The target was a GIY-YIG nuclease family protein from Fulvivirga sedimenti.

Target sequence: MTGFFHVYILKCYDGIYYVGRTNDLYRRIKKHNNGEVEYTQSRRPVRMIYYCSFENQFLAIQFEKYLKSGSGRAFMKRHLI

Starting minibinder sequence: MLDRLKAALRAELASRDNGQGIEAIKMRQEEDEDGEPYLSIIVLFRPDEDGVRRSKASGVLISVIDAMDEAEVDELARRLAEYLLS

Structure prediction before any mutation:
């Protein structure tokens, strides 16, 4: 019921930003810091600095894709981080 | 009807923002993977006390908005605002 879908941004210890999507922010952030996500394993600790919630999974997927695009990265730098 | 929705939604968000700290409201037309246009709505909130930023977002197909009359658009604006600030 409750199916909120989230797009989130982590700041890794080396200063790199990671964009991800999940339906459970708490569980997903713990997986990152437990070393269970390959991309961020060597960049721990990570800290969530932003999230956006959607009631529709399609919209969350589109926003994630946008933030990973060139124009989305500009939007992210201007407004989200 | 799109312009009516945008104006009504901004008005509803303004009337319901009782110190919740709306920093910005971003609305733009986007296209889905099939090329169908939709209105993207993102409410940006001011950072919390730990500096974490959050948003709440929704979207409505332009074809759906165009099929509505004025009363339906006004009701949609109220429902969207209720969700976006919940």
């Amino acid at each position: 019921m409750t199916g909120f879908f989230h797009v989130y941004i982590l700041k890794c210890y080396d200063g790199i930003y990671y964009v991800g999507r999940t339906n459970d922010l708490y569980r997903r952030i713990k997986k990152h810091n437990n070393g269970e996500v390959e991309y961020t394993q060597s960049r721990r600790p990570v800290r969530m600095i932003y999230y956006c919630s959607f009631e529709n999974q399609f919209l969350a997927i589109q926003f994630e894709k946008y933030l990973k695009s060139g124009s989305g990265r500009a939007f992210m730098k201007r407004h989200l981080i | 009807m799109l312009d009516r929705l945008k104006a009504a939604l901004r008005a509803e968000l303004a009337s319901r923002d009782n110190g919740q700290g709306i920093e910005a409201i971003k609305m733009r037309q986007e296209e889905d993977e099939d090329g169908e246009p939709y209105l993207s709505i993102i409410v940006l909130f001011r950072p919390d006390e730990d500096g974490v930023r959050r948003s709440k977002a929704s979207g409505v197909l332009i074809s759906v908005i165009d099929a509505m009359d004025e009363a339906e658009v006004d009701e949609l604006a109220r429902r969207l605002a209720e969700y976006l600030l919940s």

All structures and all effects of sequence changes were computational predictions rather than measurements.

## Round 1

Ser55Gln was predicted to weaken binding greatly. Binder Ser55, in the third strand, had paired its backbone with target Tyr51 and Ser53, rested against Tyr50 and Cys52, and hydrogen-bonded to Tyr50. The variant could not be placed reliably on the target, suggesting that glutamine was too long for this site.

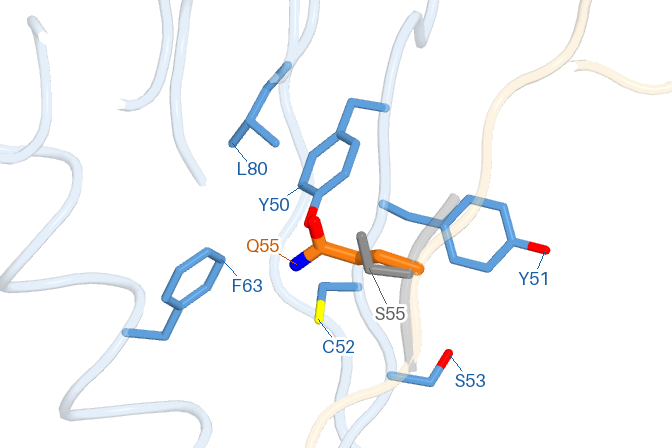
Ser55Gln overlaid on the parent pose, with the old side chain in gray, the new one in orange and target residues, including Tyr50 and Cys52, in blue. In every panel, a dashed line is a polar contact in that particular model; the discussion ignores those that don't recur across predictions.

## Round 2

Leu44Gln/Arg53His ranked far below the parent sequence. In the binder's third strand, Arg53 had made backbone hydrogen bonds to target Ile49 and Tyr51 and leaned on Leu80. Binder Leu44, in the second strand, had only grazed target Tyr50, His79 and Leu80. No dependable complex was obtained, and the two effects could not be separated.

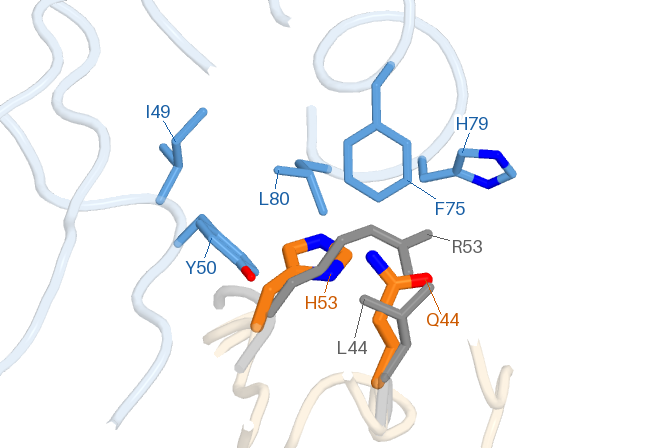
Leu44Gln/Arg53His superimposed on the parent pose near target Ile49, Tyr50, His79 and Leu80.

## Round 3

Arg53Tyr/Ser55Gln was predicted to be strongly deleterious. Both binder positions had paired with the target strand, and the variant's binding mode was uncertain. Because Ser55Gln had caused a large drop alone, this round revealed little about tyrosine at position 53.

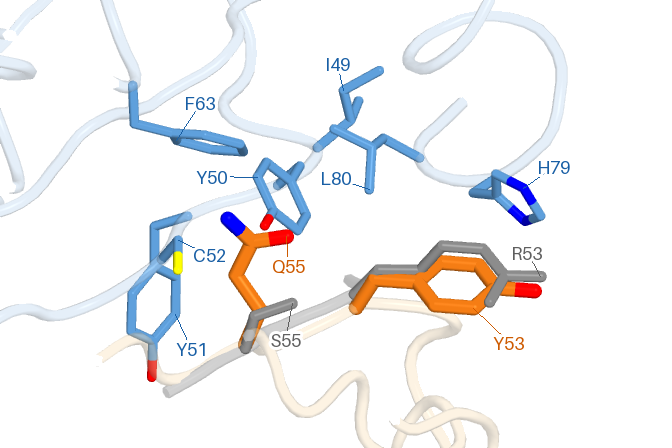
Arg53Tyr/Ser55Gln overlaid on the parent pose beside target Ile49, Tyr50, Cys52 and Leu80.

## Round 4

The Glu33Ile/Tyr83Pro variant was predicted to bind much more weakly. Binder Tyr83, in the fourth helix, had lain against target Phe4 and Glu55 and hydrogen-bonded to the Glu55 backbone, whereas binder loop residue Glu33 had just brushed target Phe58. No convincing complex emerged. Proline removed the aromatic ring and may have distorted the helix, although its effect was not isolated.

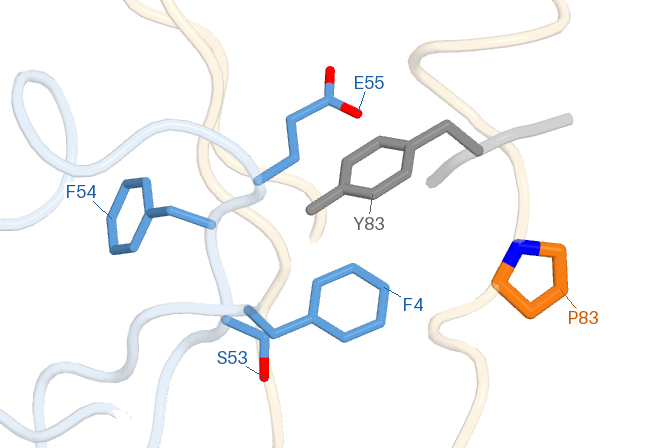
Tyr83Pro placed on the parent pose near target Phe4, Phe54 and Glu55.

## Round 5

Val52Ile/Val64Ala was predicted to strengthen binding and became the parent sequence. Binder loop residue Val52 had made only marginal contact with target Met48, Ile49 and Tyr50, while the larger isoleucine settled against Tyr51. Binder Lys56 also gained a contact with target Ser53. Position 64, in the binder's third helix, had no persistent target contact before or after. Better hydrophobic packing by Ile52 was therefore plausible, but neither change was tested alone.

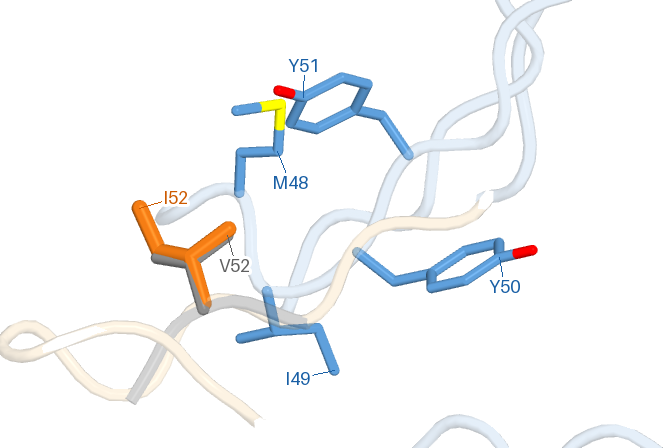
Val52Ile beside target Met48, Ile49, Tyr50 and Tyr51.

## Round 6

Arg54Tyr ranked far lower than the new parent sequence. Binder Arg54, in the third strand, had rested on target Tyr51, and its replacement left no well-defined complex. Arginine can lay its flexible chain and charged group along an aromatic ring, a fit that the stiffer tyrosine may not have reproduced.

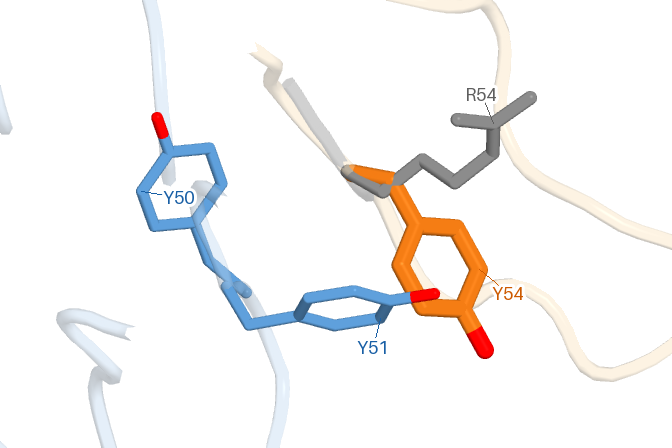
Arg54Tyr superimposed on the parent pose next to target Tyr50 and Tyr51.

## Round 7

A large loss of binding was predicted for Ile52Trp/Ser86Ile. Binder Ile52 had contacted target Tyr51, while the binder's terminal Ser86 had no lasting partner on the target. The variant could not be positioned with confidence. Tryptophan may have been too bulky for the loop site, though a contribution from Ser86Ile was not excluded.

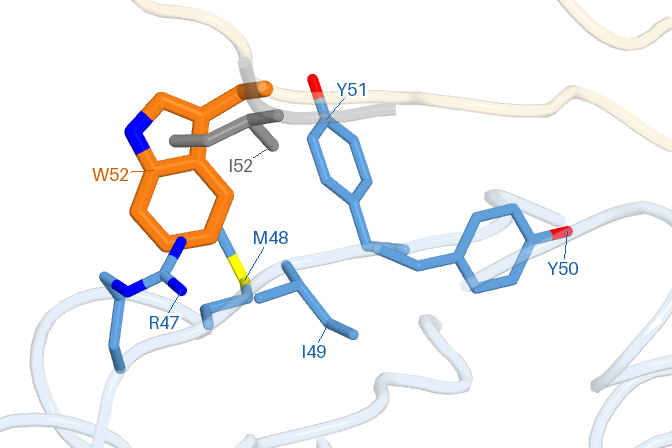
Ile52Trp overlaid on the parent pose along target Arg47 to Tyr51.

## Round 8

Arg53Lys/Tyr83Phe was predicted to be neutral and was not carried forward. Binder Lys53 preserved the backbone pairing with target Ile49 and Tyr51 and the contact with Leu80, and added a hydrogen bond to the Ile81 backbone. Binder Phe83, lacking a hydroxyl, lost the hydrogen bonds that Tyr83 made in this parent to the backbone of target Ser53 and Glu55, but touched Phe54 as well as Phe4 and Glu55. Binder Lys26 lost contact with target His79. These gains and losses may have offset one another.

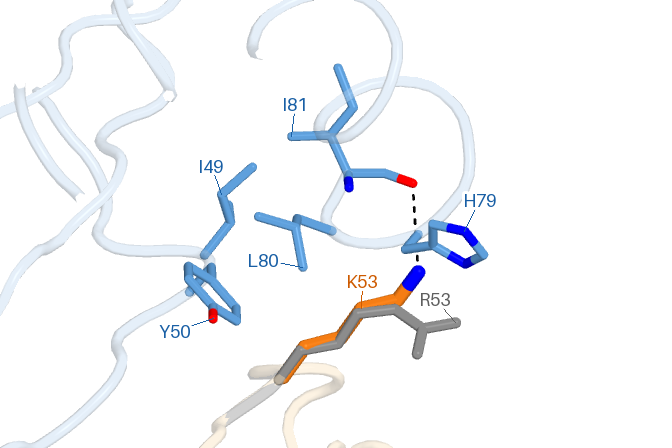
Arg53Lys with target Ile49, Tyr50, His79, Leu80 and Ile81.

## Round 9

Gly51Ala/Tyr83Phe was predicted to weaken binding sharply. Binder loop residue Gly51 had scarcely reached target Ile49, yet the variant had no reliable placement. Since Phe83 had been tolerated alongside Lys53, suspicion fell on the loss of glycine, which can adopt backbone conformations unfavorable to other residues.

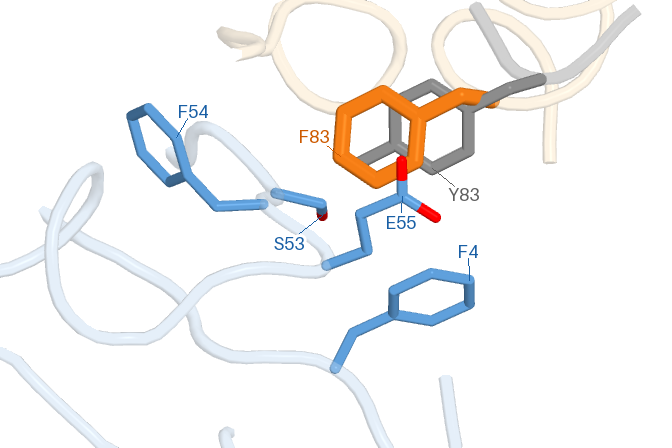
Tyr83Phe placed on the parent pose near target Phe4, Ser53, Phe54 and Glu55.

## Round 10

Ala57Pro was predicted to be highly deleterious. Binder Ala57, in the third strand, had paired its backbone with target Ser53 and sat against Phe54. Proline lacks an amide hydrogen and fits poorly in strands, so disrupted pairing probably explained the absence of a credible complex.

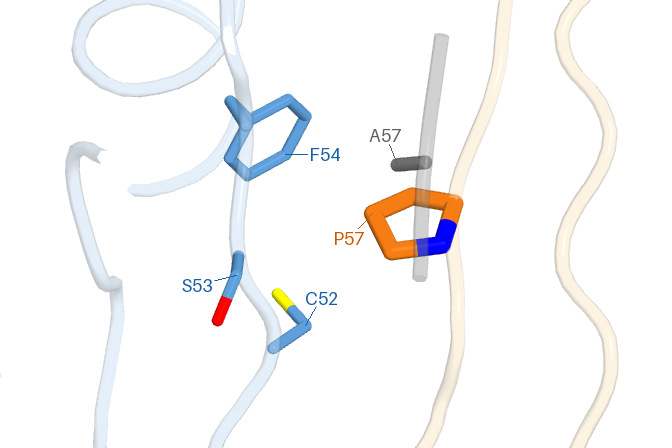
Ala57Pro beside target Cys52, Ser53 and Phe54.

## Round 11

With Leu44Val/Gly51Thr, the design ranked far lower. One change shortened binder Leu44, which in this parent contacted target His79, and the other put a branched residue in the binder loop near target Ile49. The binding mode was unresolved, and either lost packing or loop strain could have been responsible.

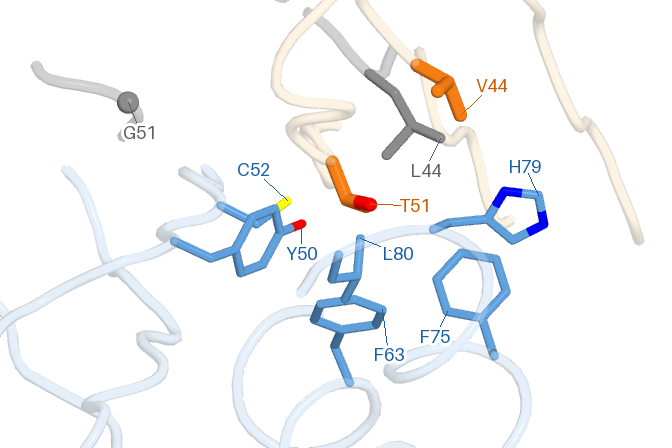
Leu44Val/Gly51Thr superimposed on the parent pose with target Tyr50, His79 and Leu80.

## Round 12

Much weaker binding was predicted for Tyr38Glu/Arg53Gln. Binder Tyr38, in the second strand, had covered the target helix residues Phe58 and Leu59, a hydrophobic surface unlikely to suit glutamate. Glutamine also removed the binder's positive charge near target Leu80. No trustworthy complex resulted, and either change might have accounted for this.

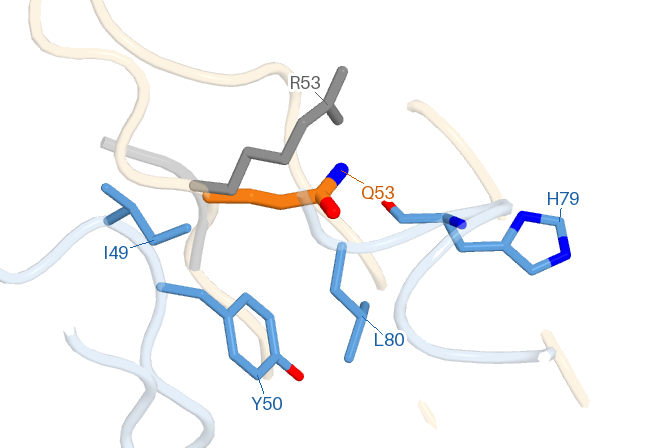
Arg53Gln overlaid on the parent pose near target Ile49, Tyr50, His79 and Leu80.

## Round 13

Arg28Glu/Arg53Met ranked far beneath the parent sequence. Binder Arg28, in the first strand, had lain against target Tyr66, and glutamate both shortened it and reversed its charge. Methionine offered target Leu80 a long but uncharged side chain. The variant's placement was uncertain, possibly through the loss of one or both positive charges.

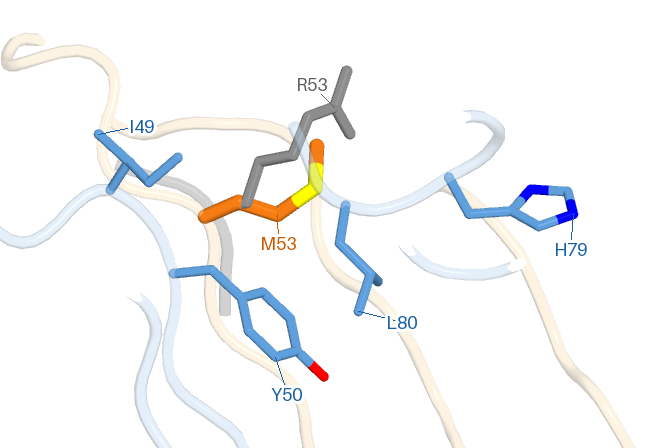
Arg53Met placed on the parent pose beside target Ile49, Tyr50, His79 and Leu80.

## Round 14

Lys26Phe was predicted to strengthen binding greatly and was adopted into the parent sequence. In the binder's first strand, Lys26 had contacted only target His79, whereas phenylalanine engaged both Phe75 and His79. A nonpolar ring probably suited this aromatic helical patch better than a flexible, charged chain. The gain came even though binder Leu44 lost contact with target His79, and binder Lys56 with target Ser53.

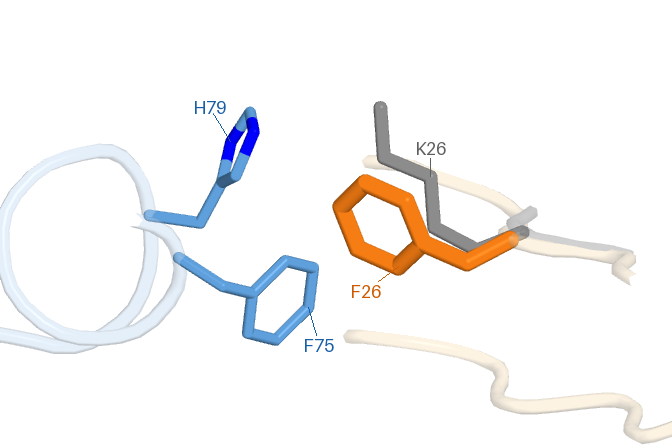
Lys26Phe with target Phe75 and His79.

## Round 15

The Phe26Tyr variant was predicted to bind more weakly than its parent. Binder Tyr26 still met target Phe75 and His79 and added a hydrogen bond to His79, while binder Leu44 lost a contact with target Leu80. The new bond may not have repaid the cost of removing water from the hydroxyl or of shifting nearby packing.

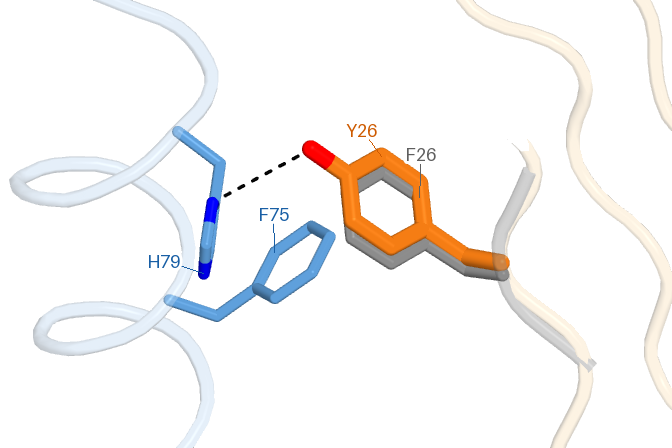
Phe26Tyr with target Phe75 and His79.

## Round 16

Ser55Ala was predicted to be strongly deleterious. Binder Ala55 retained the backbone pairing with target Tyr51 and Ser53 and the contacts with Tyr50 and Cys52, and binder Leu44 gained a contact with target Tyr50. However, the hydrogen bond from position 55 to Tyr50 disappeared. Together with Ser55Gln, this suggested that the site required both small size and a hydroxyl.

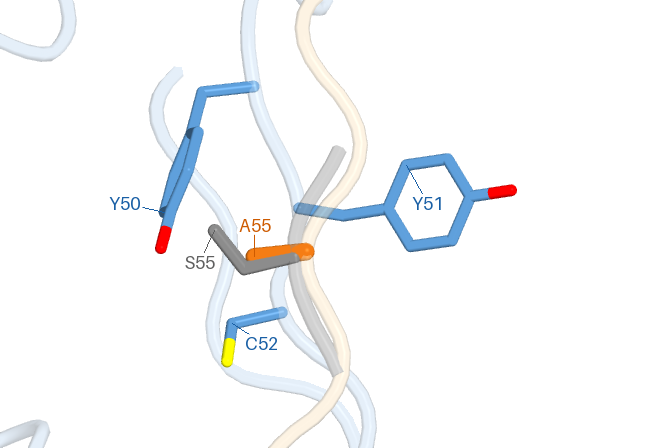
Ser55Ala beside target Tyr50, Tyr51 and Cys52.

## Round 17

Gly51Val ranked far below the parent sequence. The faint contact of binder Gly51 with target Ile49 did little to explain why no reliable complex remained. This single change, consistent with the earlier variants containing alanine and threonine, pointed to a loop that needed glycine's flexibility or small size.

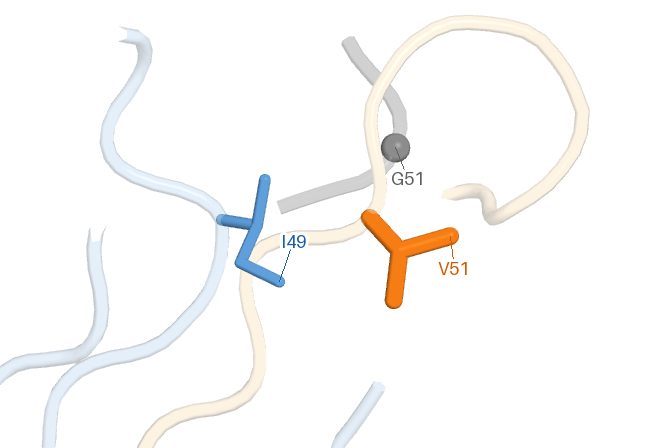
Gly51Val near target Ile49.

## Round 18

Ile42Asn/Leu84His was predicted to be beneficial and was retained. Binder Ile42, in the second strand, had rested on target Phe63, whereas asparagine only skimmed Tyr50, Cys52 and Phe63. Position 84, in the binder's fourth helix, made no consistent target contact with either side chain. Binder Leu44 gained a contact with target Tyr50, and binder Tyr83 lost its hydrogen bond to the target Glu55 backbone. These contacts did not explain the gain, which could not be assigned to either change.

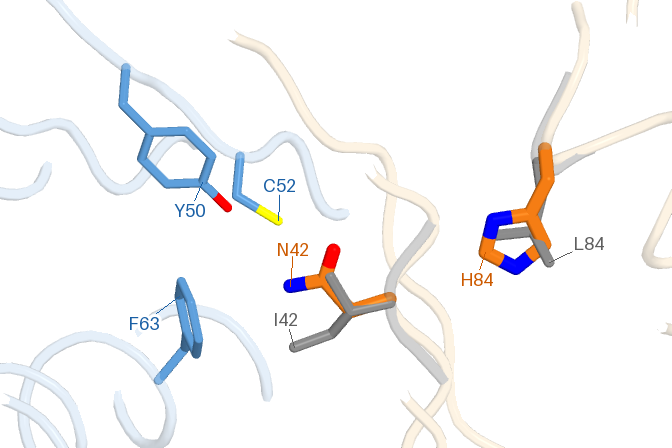
Ile42Asn/Leu84His with target Tyr50, Cys52 and Phe63.

## Final design and target preferences

The best design carried Lys26Phe/Ile42Asn/Val52Ile/Val64Ala/Leu84His. It ranked far above the starting sequence, and its interface was predicted with confidence.

Final sequence: MLDRLKAALRAELASRDNGQGIEAIFMRQEEDEDGEPYLSINVLFRPDEDGIRRSKASGVLISAIDAMDEAEVDELARRLAEYHLS

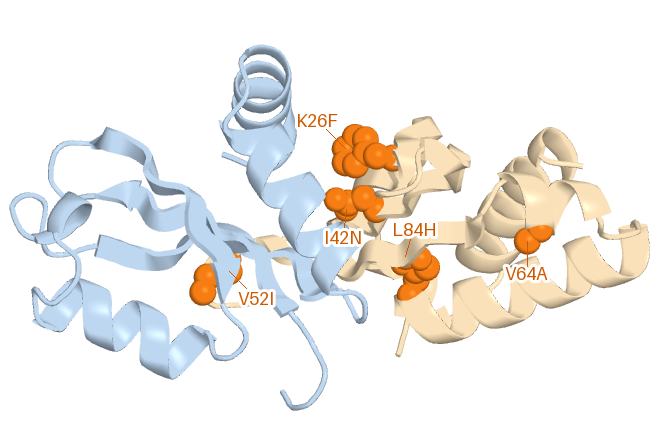
The final complex, with the target in pale blue, the binder in pale orange and side chains that differ from the start as orange spheres.

The predictions favored a binder strand whose positions 53, 55 and 57 paired with the backbone of target Ile49, Tyr51 and Ser53. Along this binder strand, they preferred serine at 55 for its hydrogen bond to target Tyr50, arginine over tyrosine at 54, and alanine over proline at 57. A long, positively charged residue appeared suitable at 53, although that position was never varied alone. In the preceding loop, they favored glycine at 51 and, less certainly, isoleucine at 52, which in the final model contacted target Met48 and Tyr51.

Around the strand, the predictions favored covering the target's aromatic and hydrophobic residues, most clearly with binder Phe26 against target Phe75 and His79, where lysine and tyrosine both ranked lower. The final model also placed binder Arg28 on target Tyr66, binder Tyr38 on target Phe58 and Leu59, and binder Leu44 on target Tyr50 and Leu80. Binder Asp32 and Glu33 contacted target Phe58, and binder Lys56 and Tyr83 met target Phe4, with an aromatic ring apparently suitable at 83.

The predictions disfavored replacing binder Gly51 or Ser55 and putting proline in the pairing strand. Paired changes gave weaker grounds for avoiding tryptophan at binder position 52, glutamate at 28 or 38, and proline at 83.